# Recognizing an alanine-rich helical surface on a putative transcriptional regulator

Small side chains give a binder little to grip, and charged ones are costly to strip of water. The site considered here, on a putative transcriptional regulator from Actinomycetes, posed both difficulties: its helices displayed alanine, valine and leucine among charged residues and glycine-containing loops. A series of variants of an 84-residue helical minibinder was compared against it. All structures and effects on binding described here were inferred by computation, and none was measured.

Target sequence: MPRRSRGGLEREIHAVLAAGDGPMTAGQVRDALGGDLAYTTVLTVLSRLFDKGEIAREQAGRGYAYSAPYDAAALTARRMTLLLDDRDADRAAVLTRFVDGLGPGDEQLLRGLLDR

Starting binder sequence: GLTREERREREARIAQNVLNHAREQAEEAAEDLDIALAKRLLSIFKFARTQFGKRAHVLTPAEREKFSAMGAELKRRAREVIAQ

Folding the sequences together gives this model.
């Protein structure tokens, strides 16, 4: 099997979003990719990347505009937020256990951020 | 809030990462002779150059020259794949 077909379009979309100056609609991403791919193909990959927590999105009219975090910390924070938004998760219980697991240094850091 | 200097440094890192990703993809396409992929990589490169051109004021002249040279080489390689 060609190794290249797996995830290649996902990497291309990441590059387009990283180069963009702000959130982009699926149509704008399709145009940046050259316009030969079907709109629904681009939209499907964008949705998949968002569901995996690899990109962000915001409402833009009746659809979405997508963006990439520009550093690893932002990507990680996005993934943590998705875990908290899981319908089956008790948000308060999850946060309580997360805080209980922090070391003293991380606890002090979090306290400082919340007090700003 | 980022300072103006911090914002400039971040934009330069983003530009470099985009070009590095495009180079890696073009090298893979050339090895596999995937014409459709090579055409998309050229489109992505053109898009990225336009976006960073709009933001050139946050890059030093040396950074702009470096990105221009890298971009030209990547474009040449992608054209070789398409010409096959």
């Amino acid at each position: 099997m060609p190794r290249r077909s797996r995830g290649g379009l996902e990497r291309e979309i990441h590059a387009v979003l990283a180069a963009g100056d702000g959130p982009m609609t699926a149509g704008q991403v399709r145009d940046a990719l050259g316009g030969d791919l079907a709109y629904t193909t681009v939209l499907t990959v964008l949705s998949r990347l968002f569901d995996k927590g690899e990109i962000a999105r915001e409402q833009a009219g009746r659809g979405y505009a997508y963006s990439a975090p520009y550093d690893a910390a932002a990507l990680t924070a996005r993934r943590m937020t998705l875990l908290l938004d899981d319908r089956d998760a008790d948000r308060a219980a999850v946060l309580t256990r997360f805080v209980d697991g922090l070391g003293p240094g991380d606890e002090q850091l979090l306290r400082g951020l919340l007090d700003r | 809030g980022l300072t103006r200097e911090e914002r400039r440094e971040r934009e330069a890192r983003i530009a470099q990462n985009v070009l590095n990703h495009a180079r890696e993809q073009a090298e893979e396409a050339a090895e596999d002779l995937d014409i459709a992929l090579a055409k998309r990589l050229l489109s992505i490169f053109k898009f990225a150059r336009t976006q960073f051109g709009k933001r050139a004021h946050v890059l030093t002249p040396a950074e702009r020259e470096k990105f221009s040279a890298m971009g030209a080489e990547l474009k040449r390689r992608a054209r070789e794949v398409i010409a096959q």

Each step edited the reference, meaning the best design up to that point, and was judged against it. Target residues are always identified as such, and all others belong to the binder.

## Helix 1 and the target's charged residues

Step 1 made the edit Q25M in helix 1. The starting design had no reliably modelled position on the target, so the glutamine's contacts were unknown. The edit was predicted to improve binding, and the variant became the reference. The complex now had a defined arrangement, although M25 only grazed target R11. So light a contact hardly explained the gain, and methionine's preference for helices may have contributed.

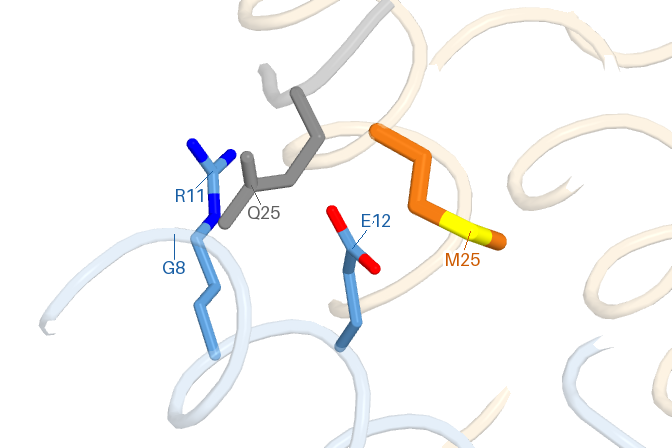
Q25M near target G8, R11 and E12, with the old side chain in gray, the new one in orange and target residues in blue. Throughout, dashed lines are the polar contacts of just the one model drawn; only those that persist from model to model count as bonds in the text.

## Helix 2 and the nonpolar patch

Step 2, F47W, enlarged a ring in helix 2 that lay against target V16, A19, G20, M24 and A32. It was predicted to impair binding severely and was discarded. The binder could no longer be placed with confidence. Tryptophan kept the aromatic character, but its larger indole probably did not fit the space between these residues.

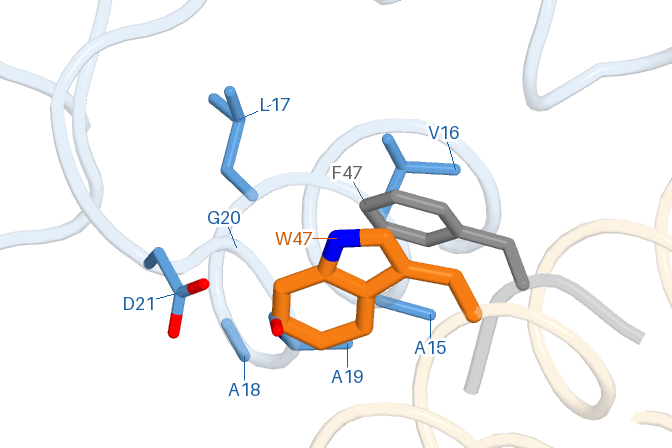
F47W, overlaid on the reference pose, beside the target stretch from A15 to D21.

Nearly a turn away, I44 rested on target E12, V16 and L33, and step 3 tested I44Q. A large impairment of binding was predicted, so isoleucine stayed. No dependable pose emerged. A likely reason was that the amide would have had to shed water against largely nonpolar neighbours, with few hydrogen bonds in return.

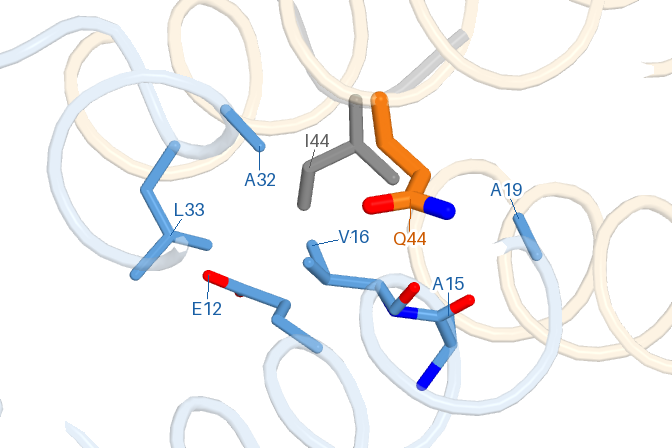
I44Q, overlaid on the reference pose, with target E12, A15, V16 and L33.

Step 4 combined S43H and Q51L. S43 had hydrogen-bonded to the backbone of target A32 and G34, while Q51 leaned on target A19. The pair was predicted to impair binding greatly and was dropped. The variant had no clear placement. Histidine may have been too bulky for serine's close approach to the backbone, though the loss of the Q51 amide could also have mattered.

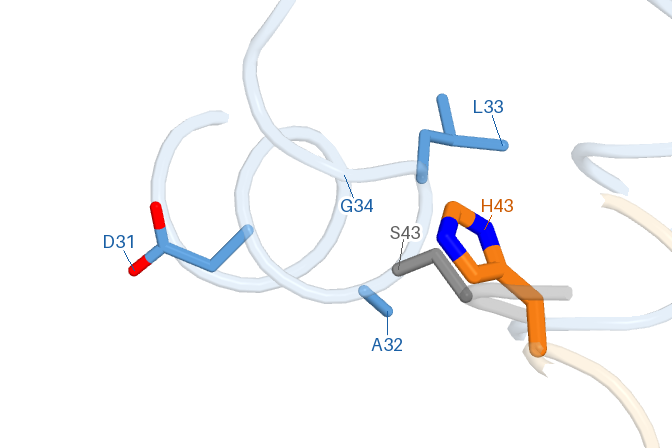
S43H, overlaid on the reference pose, beside target D31, A32, L33 and G34.

In step 5, I14T and I44A shortened two isoleucines, the first touching target Y70 and the second target E12, V16 and L33. Binding was predicted to be impaired, and the reference stood. The new contacts could not be resolved. Loss of nonpolar bulk at position 44 was a plausible cause, in keeping with I44Q, but its effect could not be separated from that of I14T.

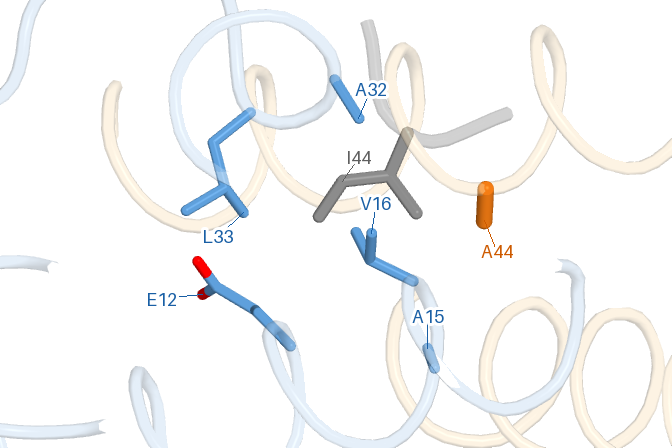
I44A, overlaid on the reference pose, with target E12, V16, A32 and L33.

Step 6 paired F47V with Q51L, altering the ring that spanned target V16, M24 and their neighbours, along with the glutamine on target A19. These edits were predicted to impair binding sharply and were not kept. The pose became uncertain. Valine probably could not reach across the patch, although Q51L, shared with step 4, remained a possible cause.

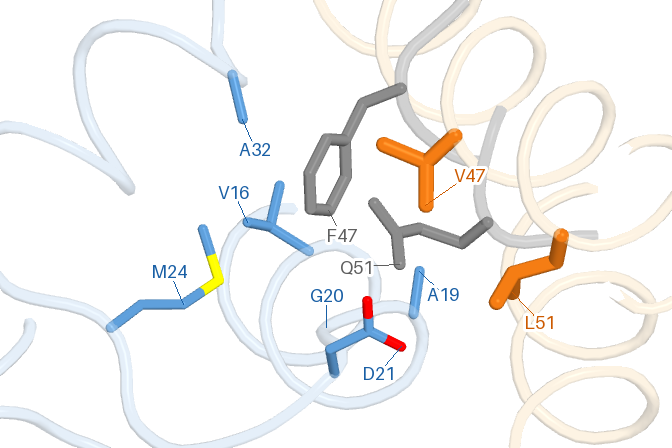
F47V and Q51L, overlaid on the reference pose, with target V16, A19, G20, D21, M24 and A32.

## Both helices along the target's helical face

Step 7 introduced H21L and R40Y. H21 had lain on target H14 and A15. R40 had formed a salt bridge with target E12 and touched target L37, while sitting near the like charge of target R4. The prediction was a severe impairment of binding, and both edits were set aside. No trustworthy arrangement was found. Tyrosine could not replace the ion pair, which may have outweighed any relief of repulsion, but the leucine's share was unknown.

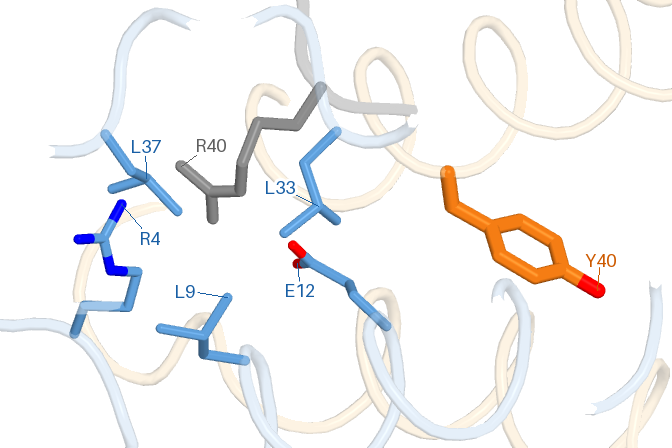
R40Y, overlaid on the reference pose, among target R4, L9, E12, L33 and L37.

In step 8, H21S trimmed the histidine on target H14 and A15, and L37R replaced a leucine that only brushed target E12. Together they were predicted to improve binding greatly, and both entered the reference. S21 kept the contact with target A15, while R37 formed a salt bridge with target E12 despite the nearby positive charge of target R11. Less crowding at position 21, better charge pairing or both could have produced the gain.

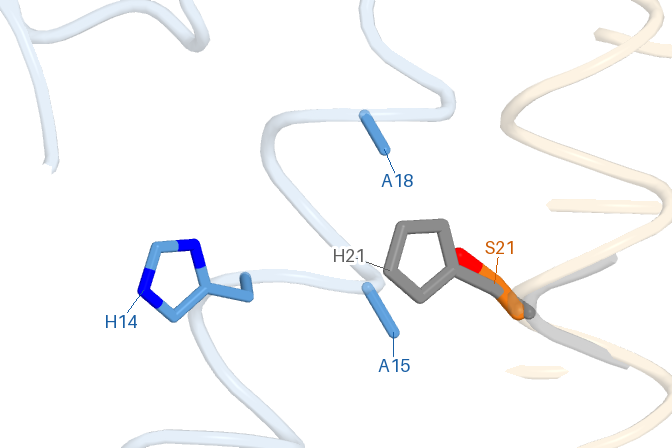
H21S beside target H14, A15 and A18.

Step 9 made the edits N17L and F47I. N17 had touched target A18, and F47 still covered the patch around target V16 and M24. The combination, predicted to impair binding heavily, was rejected. It yielded no well-defined complex. N17L may have contributed, but the result resembled that with valine and suggested that a branched aliphatic chain was a poor substitute for the flat ring.

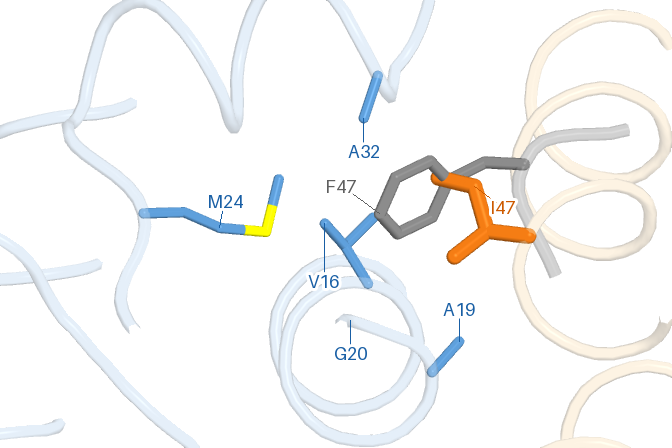
F47I with target V16, A19, G20, M24 and A32.

Step 10 joined S21Y, at the contact with target A15, to R55P, at a salt bridge with target D21. Binding was predicted to be strongly impaired, so neither edit was retained. Y21 reached target H14 and A15, and P55 made no lasting contact. Elsewhere, M25 settled against target E12, and R13 lost its hydrogen bond to the backbone of target Y70. Proline, which lacks an amide hydrogen, may have distorted helix 2, and renewed bulk at position 21 may have displaced helix 1.

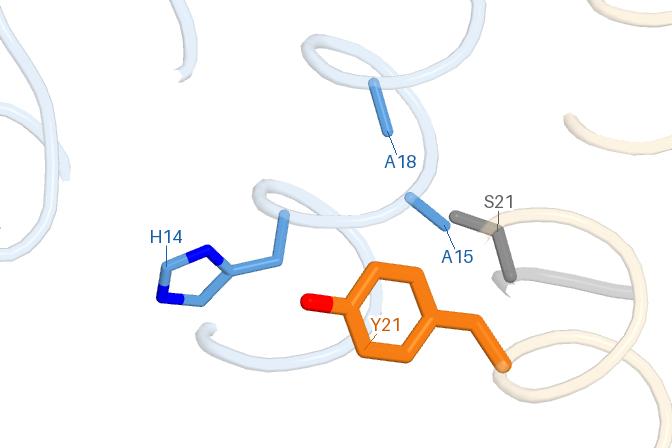
S21Y beside target H14, A15 and A18.

Step 11 tested V18Y and F47L. V18 had touched target A19, which also belonged to the patch beneath F47. This pair was predicted to impair binding by a wide margin and was abandoned. Y18 lay on target A18 and A19 and hydrogen-bonded to the former's backbone, whereas L47 retained only target A19. I44 gained contact with target A15 and Q51 with target D21, but the hydrogen bonds from R13 to target Y70 and from S43 to target G34 disappeared. The added contacts apparently did not compensate for uncovering the patch, though the tyrosine itself may have disturbed the fit.

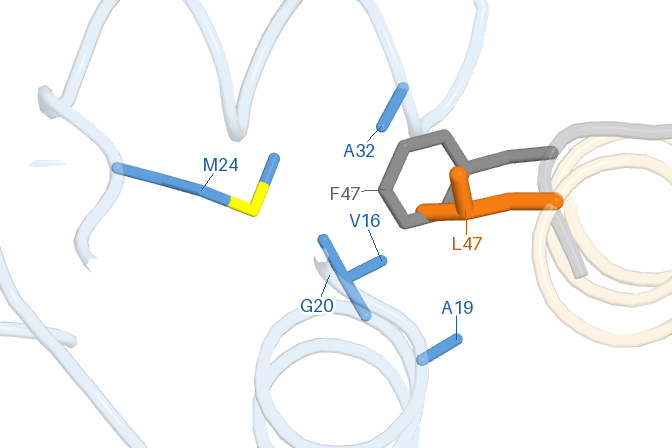
F47L with target V16, A19, G20, M24 and A32.

## The charged flank

Step 12 comprised E31Q and L41K. E31 had no persistent partner, and L41 merely skimmed target E12. The edits were predicted to impair binding and were left behind. Q31 remained free, and K41 made no salt bridge, skimming target E12 as leucine had. Meanwhile R37 lost its ion pair with target E12, S21 its contact with target A15, and R13 its hydrogen bond to target Y70. Another positive charge beside R37 and R40 may have unsettled the region, but the edited residues' own contacts offered no explanation.

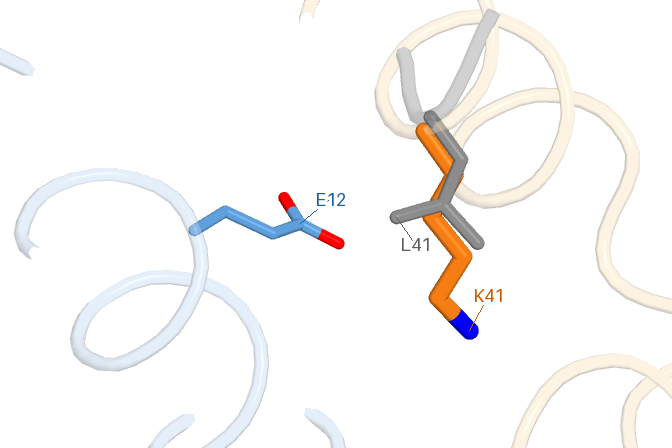
L41K near target E12.

In step 13, E28W and R40M replaced two charged residues. E28 had paired with target R11, close to the like charge of target E12. R40 had paired with target E12 and also lain along target L33 and L37. A large impairment of binding was predicted, and the reference was unchanged. The variant lacked a credible pose. Removing complementary charges was the likely cause, and this agreed with R40Y, though neither step isolated position 40.

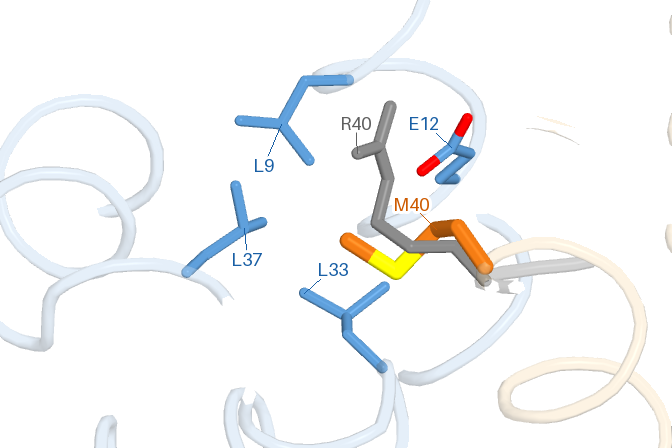
R40M, overlaid on the reference pose, with target L9, E12, L33 and L37.

## The connecting loop and the opposite end of the interface

Step 14 combined L33G, at a loop residue without a stable target contact, and R55N, at the salt bridge with target D21. It was predicted to improve binding, and both edits were carried forward. Neither new residue engaged the target steadily. Instead, V18 met target A18 and M25 lay against target R11 and E12, while R13 and S21 lost their respective contacts with target Y70 and A15. Glycine may have eased the turn and let helix 1 resettle, although it was not tested alone.

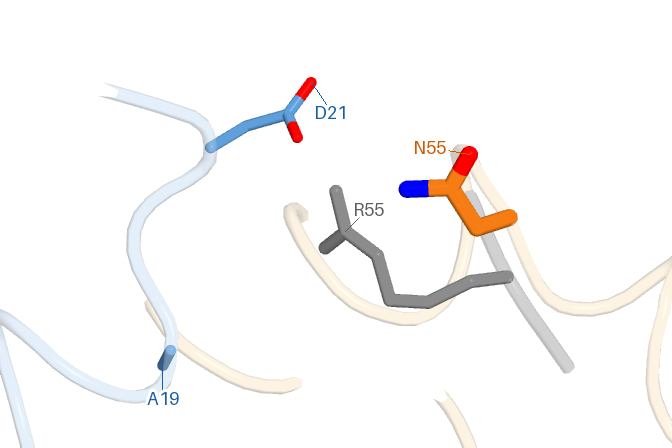
R55N near target A19 and D21.

Step 15 brought in D32W and D34I. D32, at the end of helix 1, had made glancing contact with target R4, and D34 in the loop had no regular partner. The edits were predicted to impair binding drastically and were not adopted. The binder's position became indeterminate. The sparse original contacts did not account for this, but the aspartates may have stabilized the turn or attracted the target's nearby arginines.

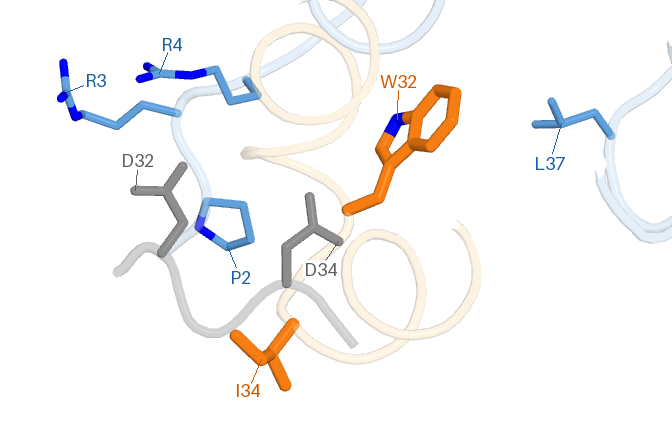
D32W and D34I, overlaid on the reference pose, with target P2, R3, R4 and L37.

Step 16 applied F45L and N55R to two helix 2 residues that lacked sustained contact with the target. Binding was predicted to improve, making this variant the reference. L45 made no steady contact either, but the restored R55 paired with target D21 and hydrogen-bonded to the backbone of target A19 and G20. Q51 gained contact with target G20 and a hydrogen bond to the backbone of target D21. R37 lost its salt bridge with target E12, and I44 its contact with target V16. The new polar network plausibly outweighed these losses, though F45L may have helped by altering the binder's own packing.

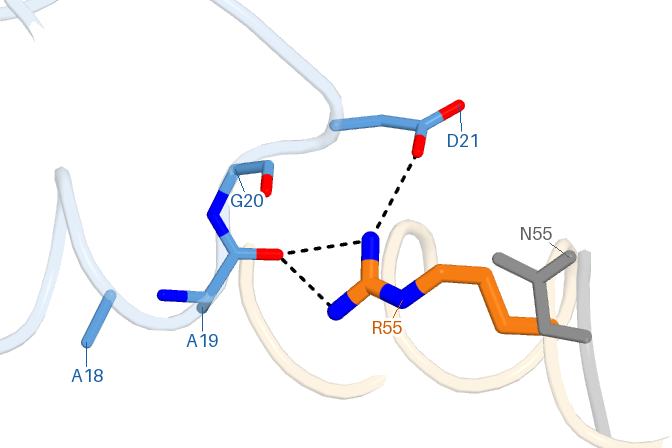
N55R beside target A18, A19, G20 and D21.

## The interface as a whole

The best design was that of step 16, which was predicted to bind far better than the start and had a confidently modelled interface. It carried H21S, Q25M, L33G, L37R and F45L, with position 55 returned to arginine.

Final binder sequence: GLTREERREREARIAQNVLNSAREMAEEAAEDGDIARAKRLLSILKFARTQFGKRAHVLTPAEREKFSAMGAELKRRAREVIAQ

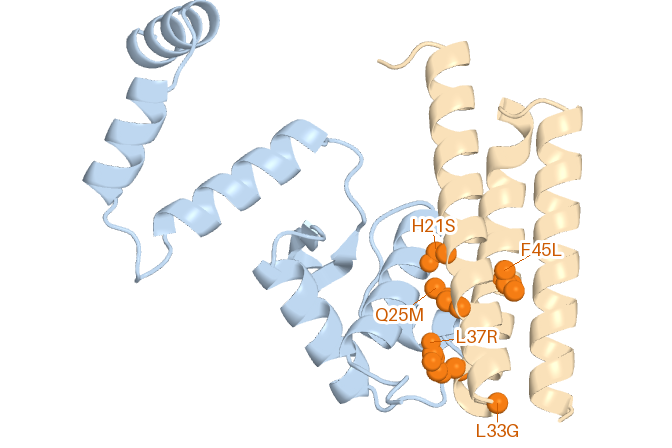
The final complex, with the target in pale blue, the binder in pale orange and side chains that differ from the start as orange spheres.

The predictions favored a closely fitted nonpolar centre on helix 2, with phenylalanine at position 47 over target V16, A19, G20, M24 and A32, and isoleucine at 44 against target E12 and L33. Single edits supported both preferences. Beside this centre they favored polar side chains able to reach exposed backbone: a small serine at 43 for target A32 and G34, and glutamine at 51 with arginine at 55 for target A19 to D21, although one improved variant did without that arginine.

On the charged flank, the favored design matched R40 to target E12, E24 and E28 to target R11, and E31 and D32 to target R3, with M25 lying along target R11 and E12. Serine at 21, glycine at 33 and arginine at 37 accompanied predicted gains, but only in paired edits, and the R37 salt bridge did not persist. The predictions argued against a larger ring or an aliphatic chain at 47, and against a polar or very short residue at 44. Less certainly, they disfavored bulk at 21 or 43, lysine at 41, leucine at 51, proline at 55, and hydrophobic replacements for the charges at 28, 32, 34 and 40.